Side-chain changes in a minibinder for an XRE-family regulator

The starting design is a helical minibinder of 70 residues, set against a Microbacteriaceae transcriptional regulator with an XRE-family helix-turn-helix domain. Every structure and binding effect described here is computed, and none is measured.

Target: MNATNVQQMNQPVAVIRPGLLDRLKGNSGIRNDEAFARLIGVSRATLQRFKNGDEVSMRAAVGISLAFGLGIGEIVEVRQVEGDPSSRSDVGAAS

Starting binder: PNPDGDVSPADERYLARLLGQTPRQLETLRQIVIAGEIDTEAFARHVAKRSEEGARLFRRFARYAKRLAQ

Co-folded model of the target and the binder:
């Protein structure tokens, strides 16, 4: 499991900064997680995954950026895969 | 000429552009407003950080949506 197969998965990923979604909900005045999730077009489960730092699609990140007047860097942070050249270690291990 | 008058389809498209929302998102926002699940004043203030015109148009949109629900 080297760069050949993992190259698509080895790209940096965007995640939402911890706590940002709760602050956006509060600042925008939206009172319910269900309403917030519906507005951004995701399920409650997906919203919880975003809150836990799971990968965010580019469409969702851009939509949030425009809808809330934030720079994308204020919404997401880049999580790099911890795979140094010598530690191109086997991402084949399940994470 | 009424500030609380109808919001035209062109006004809605313009508002959606100012908010960065798709038409579907704007329709969902309308329903959230009607249901009272959002503080529209807080949302307008948040919008105003990028667009005073967007905040004004959103207030018209929200007031119209609430009136239709009555």

On the binder's second helix, Thr28 rests against target Arg38 and Ile32 against target Ala35. The following loop runs along a target loop: binder Glu37 and Asp39 form backbone hydrogen bonds with target Arg31 and Gly29, and binder Ile38 meets target Ile30. On the third helix, Phe43 contacts target Ser28 and His46 contacts target Phe68. Each trial alters the binder and is compared with the baseline, the best design so far.

Problem 1. True or false: together, p.Gln25Tyr and p.Asp39His change predicted binding very little.

Solution. True. On the second helix, Gln25 only grazes target Leu39 and Ile40, whereas tyrosine lies against Leu39 and Ala67. His39 keeps the backbone bond to target Gly29 and also touches Arg31. The added contacts bring no net benefit, and the baseline stays.

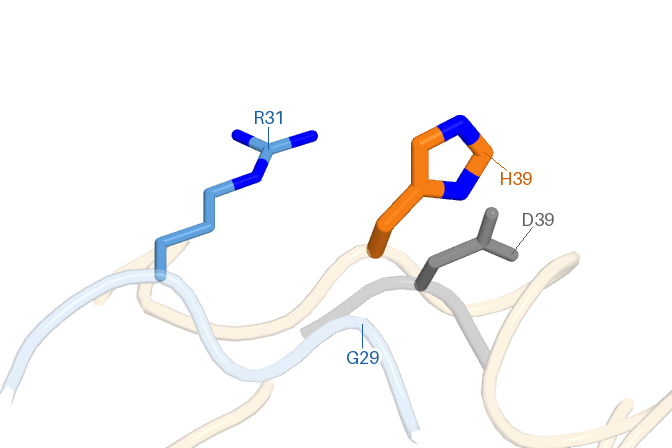
The p.Asp39His change beside target Gly29 and Arg31, with the old side chain gray, the new one orange and target residues blue. The close-ups each come from a single predicted structure, whose polar contacts are dashed; only those that persist from model to model count as bonds in the text.

Problem 2. What happens to predicted binding when the binder carries p.Ile32Leu and p.Glu37Arg?

Solution. It probably deteriorates. Leucine still touches target Ala35. Arg37 keeps the backbone bond to target Arg31 but loses glutamate's contact with Ala35. A positive charge may suit this arginine-rich patch poorly, though either change could be responsible. Both are dropped.

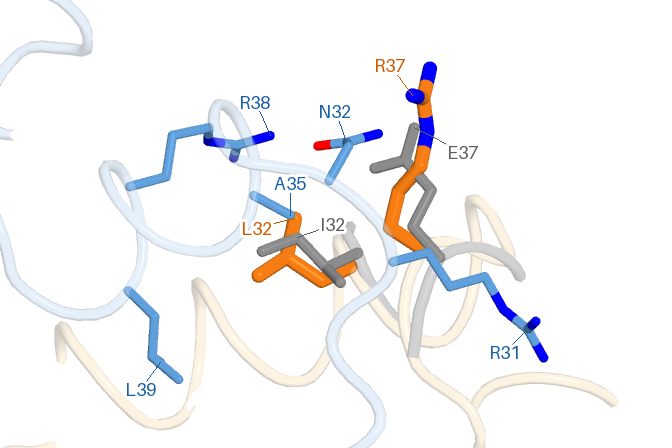
The p.Ile32Leu and p.Glu37Arg changes near target Arg31, Ala35 and Arg38.

Problem 3. Would p.Thr28Ser with p.Asp39Gly leave the modelled binder binding any differently?

Solution. Yes, far more weakly in the prediction. Serine still meets target Arg38. Glycine retains the backbone bond to target Gly29 but no longer nestles against it. Glycine may also loosen the loop, but the changes are not separated. Neither is kept.

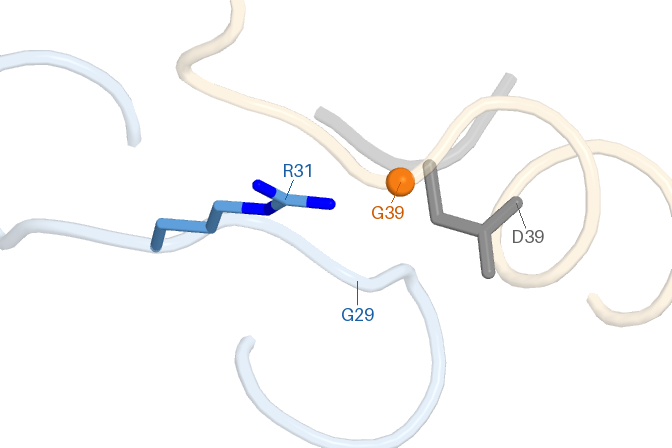
The p.Asp39Gly change beside target Gly29 and Arg31.

Problem 4. Is the p.Leu19Arg variant predicted to bind more weakly than the baseline, or more strongly?

Solution. More weakly, most likely. Leu19, on the first helix, just brushes target Leu66 and Ala67, while arginine finds no lasting partner. New contacts elsewhere, including a salt bridge from binder Arg50 to target Glu74, do not make up for the change. Leucine stays.

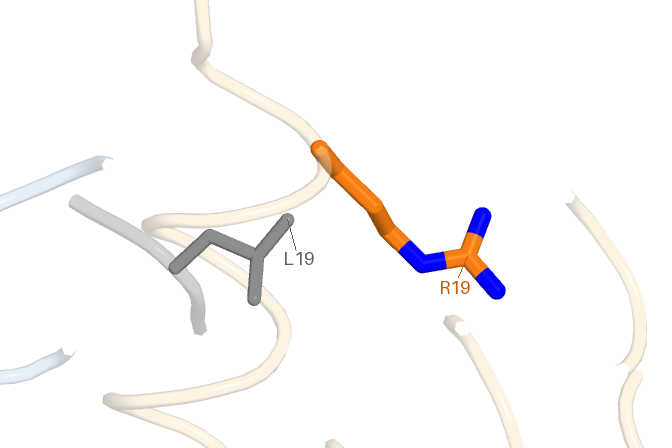
The p.Leu19Arg change, with the old binder overlaid on the new pose and no target residue near enough to draw.

Problem 5. True or false: p.Phe43Asp changes computed binding very little.

Solution. False; predicted binding deteriorates sharply. Phe43 lies against target Ser28 and shares a backbone hydrogen bond with it. With aspartate, the binder cannot be placed reliably. A small, charged group plausibly fails to replace the ring's packing, and the change is discarded.

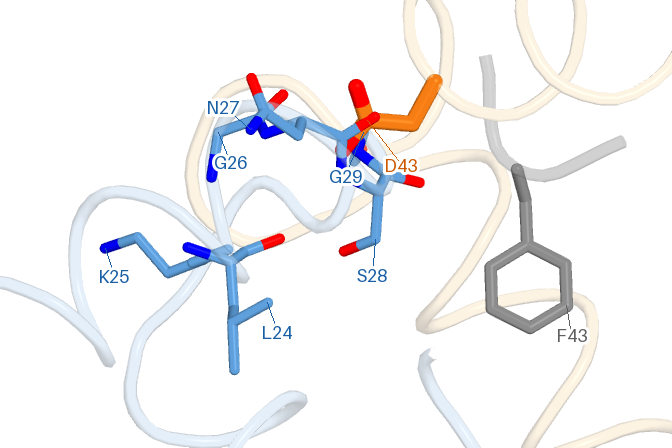
The p.Phe43Asp variant overlaid on the earlier pose, beside target Leu24 through Gly29.

Problem 6. What happens to modelled binding when the binder carries p.Ala35Lys?

Solution. It probably improves. Binder Ala35, on the second helix, has no persistent target contact. Lysine comes near the like charge of target Arg38, and binder His46 loses touch with target Phe68. These contacts do not explain the gain. Lys35 joins the baseline.

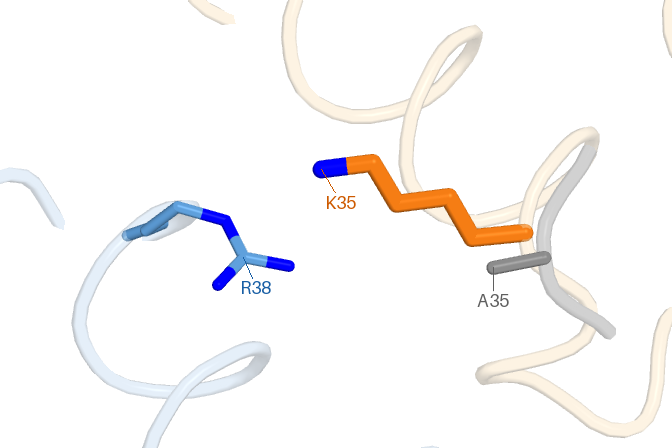
The p.Ala35Lys change near target Arg38.

Problem 7. Would p.Leu19Glu leave the modelled binder binding any differently?

Solution. Yes, it is expected to bind more weakly. Both side chains merely skim target Leu66 and Gly69, so contacts offer little explanation. With either charge faring poorly here, leucine may help hold the binder's own helices together. It is retained.

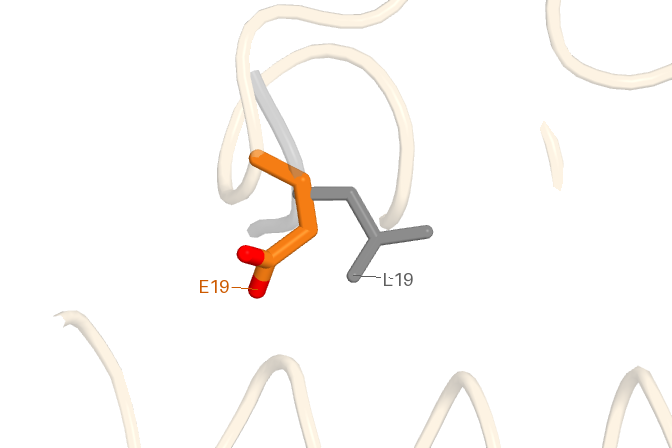
The p.Leu19Glu change, with no target residue near enough to draw.

Problem 8. Is the variant with p.Ile38Phe and p.Arg50Lys expected to bind more weakly, or more strongly?

Solution. Much more weakly, most likely. In the baseline, Ile38 sits against target Ile30, and Arg50, on the third helix, against target Gly69. The variant has no dependable pose. A bulky ring might crowd the paired loops, but lysine could also contribute. Both are dropped.

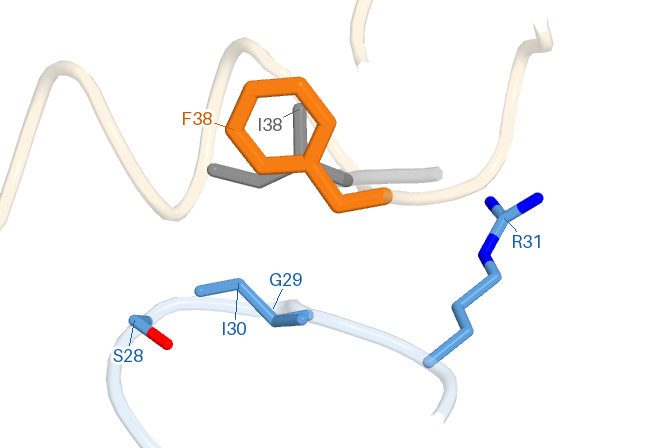
The p.Ile38Phe change beside target Ser28, Gly29, Ile30 and Arg31.

Problem 9. True or false: p.Ile32Leu alone changes predicted binding very little.

Solution. False; modelled binding deteriorates. Both residues touch target Ala35, and binder Leu29 and His46 even gain contacts with target Leu39 and Phe68, respectively. The two side chains are isomers, so the loss may reflect where they branch. Isoleucine stays.

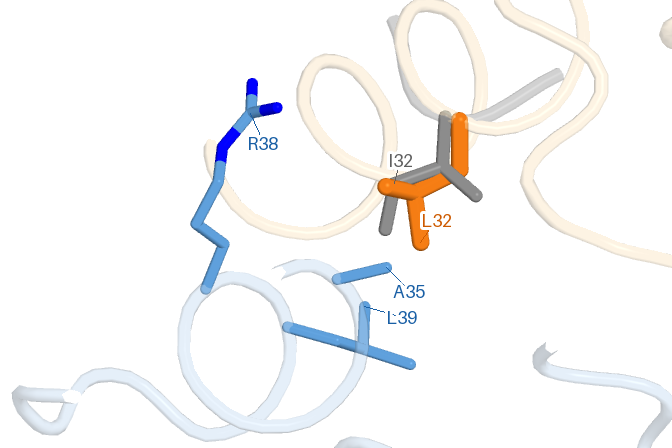
The p.Ile32Leu change near target Ala35, Arg38 and Leu39.

Problem 10. What happens to computed binding when the binder carries p.Phe43Tyr and p.His46Phe?

Solution. It probably improves. Tyr43 preserves the packing and backbone bond at target Ser28. His46 touches only Ser28 in this baseline, whereas phenylalanine spreads across target Leu24, Asn27, Ser28 and Phe68. The less polar ring plausibly suits this partly hydrophobic patch, although this trial cannot divide the credit. Binder Gly36 loses its hydrogen bond to target Arg31. Both changes enter the baseline.

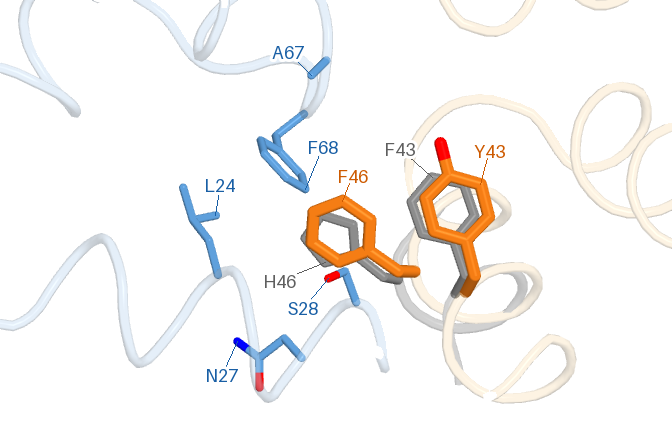
The p.Phe43Tyr and p.His46Phe changes near target Leu24, Asn27, Ser28 and Phe68.

Problem 11. Would p.Thr28Ile leave the modelled binder binding any differently?

Solution. No, the prediction is essentially the same. Both residues rest on target Arg38 and Leu39, suggesting that threonine's hydroxyl is dispensable. The Gly36 bond to target Arg31 returns without evident benefit. Threonine stays.

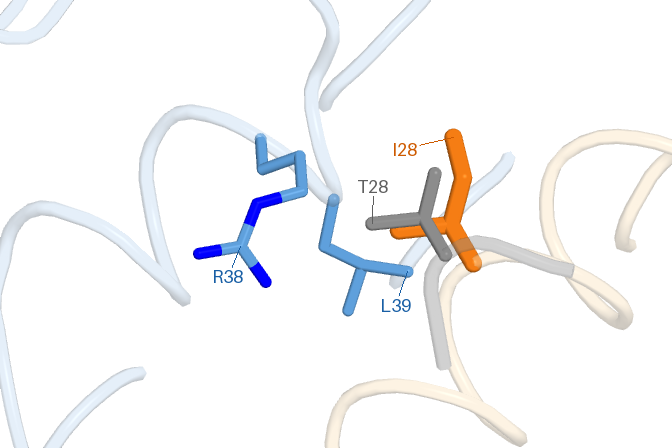
The p.Thr28Ile change against target Arg38 and Leu39.

Problem 12. Is the variant with p.Gln21Ser and p.Phe46Leu predicted to bind more weakly, or more strongly?

Solution. Far more weakly, most likely. Gln21, in the loop before the second helix, reaches target Ala67, but the shorter serine does not stay in contact. Leu46 keeps target Ser28 and Phe68 while losing Leu24 and Asn27. Either loss could matter, and neither change is kept.

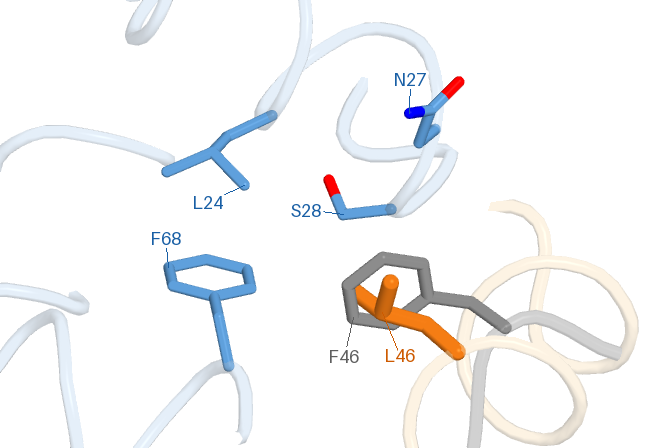
The p.Phe46Leu change near target Leu24, Asn27, Ser28 and Phe68.

Problem 13. True or false: p.Gln25Arg changes predicted binding very little.

Solution. False; computed binding deteriorates. Glutamine hydrogen-bonds to the backbone of target Leu39. Arginine instead bonds to the backbone of Ile40 and leans on that residue. Its charge may be costly among these largely nonpolar neighbors. Glutamine stays.

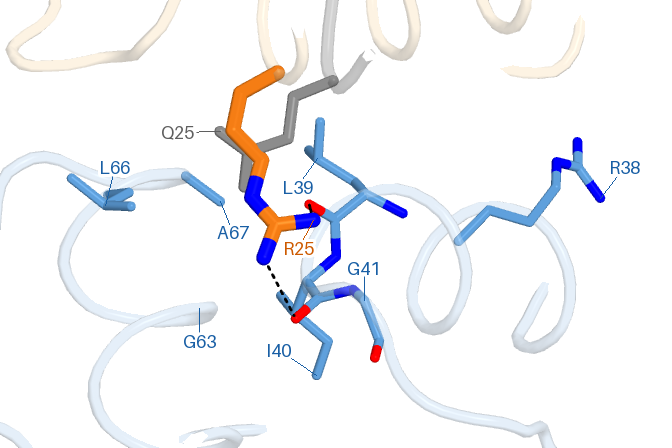
The p.Gln25Arg change near target Leu39, Ile40, Leu66 and Ala67.

Problem 14. What happens to modelled binding when the binder carries p.Phe46Leu alone?

Solution. It probably deteriorates greatly. Leucine touches target Asn27 and Ser28 but misses Leu24 and Phe68. This change is enough for a large predicted loss without Ser21, suggesting that the patch needs a broad ring as well as hydrophobicity. Phenylalanine stays.

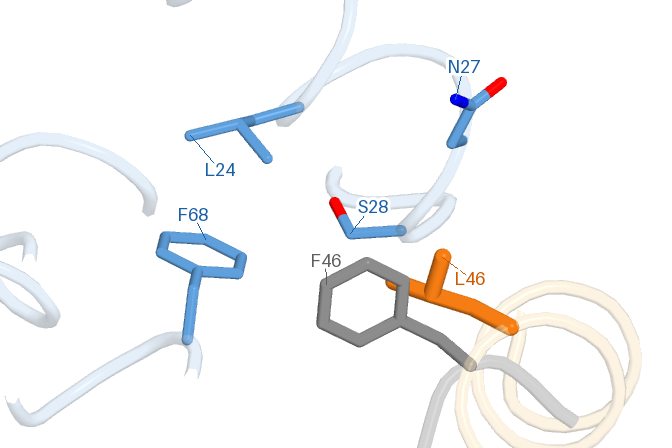
The p.Phe46Leu change alone, near target Leu24, Asn27, Ser28 and Phe68.

Problem 15. Would p.Asp39Tyr leave the modelled binder binding any differently?

Solution. No, predicted binding stays about level. Tyrosine preserves the contacts with target Gly29 and adds packing and a hydrogen bond to Arg31. As with histidine, reaching Arg31 brings no clear gain, so the backbone pairing may matter more. Aspartate stays.

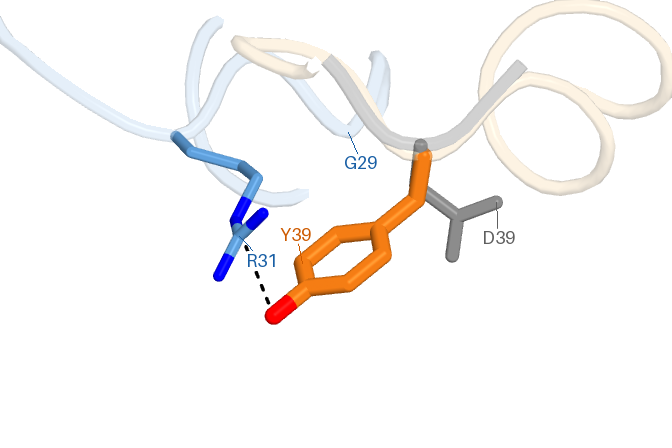
The p.Asp39Tyr change beside target Gly29 and Arg31.

Problem 16. Is the p.Ile32Met variant expected to bind more weakly, or more strongly?

Solution. More strongly, most likely. Methionine keeps the contact with target Ala35 and extends to target Ile30, while binder Gly36 regains its bond to target Arg31. The flexible, unbranched chain seems to reach nonpolar surface that isoleucine and leucine miss. Met32 joins the baseline.

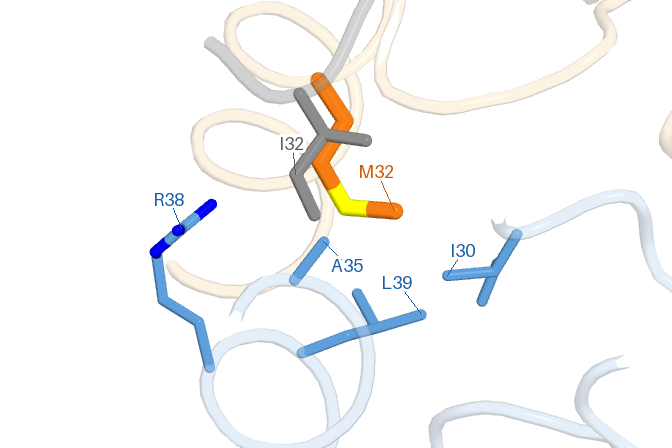
The p.Ile32Met change near target Ile30 and Ala35.

Problem 17. True or false: p.Phe46His changes computed binding very little.

Solution. False; predicted binding deteriorates. Histidine touches target Ser28 and Phe68 but gives up Leu24 and Asn27. Because Tyr43 remains, this reversal shows that Phe46 has value of its own in the predictions, probably through wider nonpolar coverage. Phenylalanine stays.

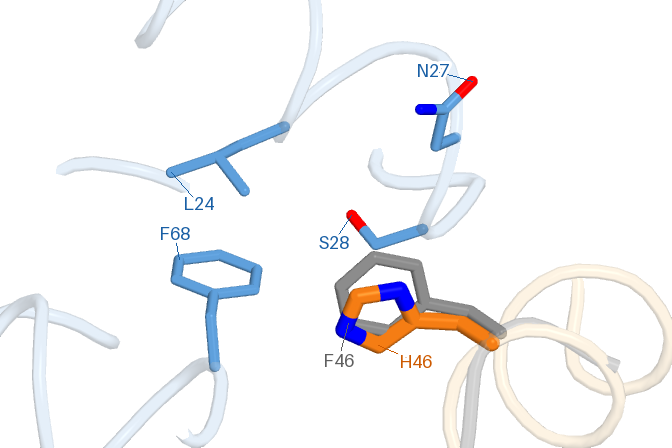
The p.Phe46His change near target Leu24, Asn27, Ser28 and Phe68.

The best design overall comes from trial 16 and carries p.Ile32Met, p.Ala35Lys, p.Phe43Tyr and p.His46Phe. It is predicted to bind far better than the start, with a confidently modelled interface.

Final binder: PNPDGDVSPADERYLARLLGQTPRQLETLRQMVIKGEIDTEAYARFVAKRSEEGARLFRRFARYAKRLAQ

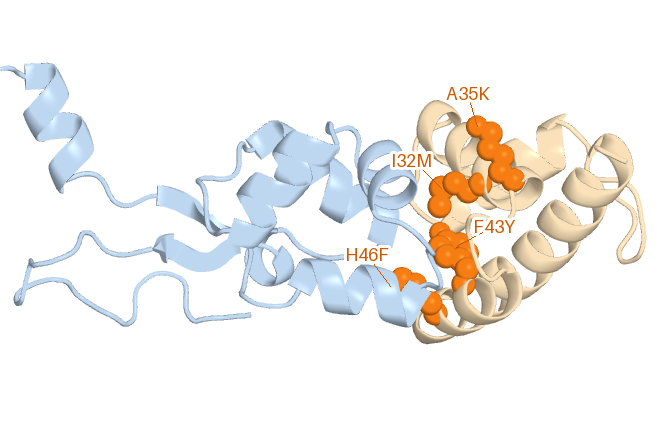
The final complex, with the target pale blue, the binder pale orange and side chains that differ from the start as orange spheres.

For this target, the predictions favor phenylalanine at binder position 46, covering target Leu24, Asn27, Ser28 and Phe68, and an aromatic ring at 43 against target Ser28. They favor methionine at 32, spanning target Ile30 and Ala35, and lysine at 35 for reasons that remain unclear. The binder's loop pairs with the backbone of target Gly29 and Arg31, with binder Ile38 against target Ile30 and binder Glu37 in a salt bridge with target Arg38. Binder Gln21, Arg24 and Gln25 add hydrogen bonds to the target's backbone. Position 28 accepts threonine or isoleucine, and 39 accepts aspartate or a ring.

The predictions disfavor a charge at binder position 19, arginine at 25, leucine at 32, aspartate at 43, and leucine or histidine at 46. They also disfavor two pairs in the binder, Ser28 with Gly39 and Phe38 with Lys50, though the individual effects of these changes are unknown.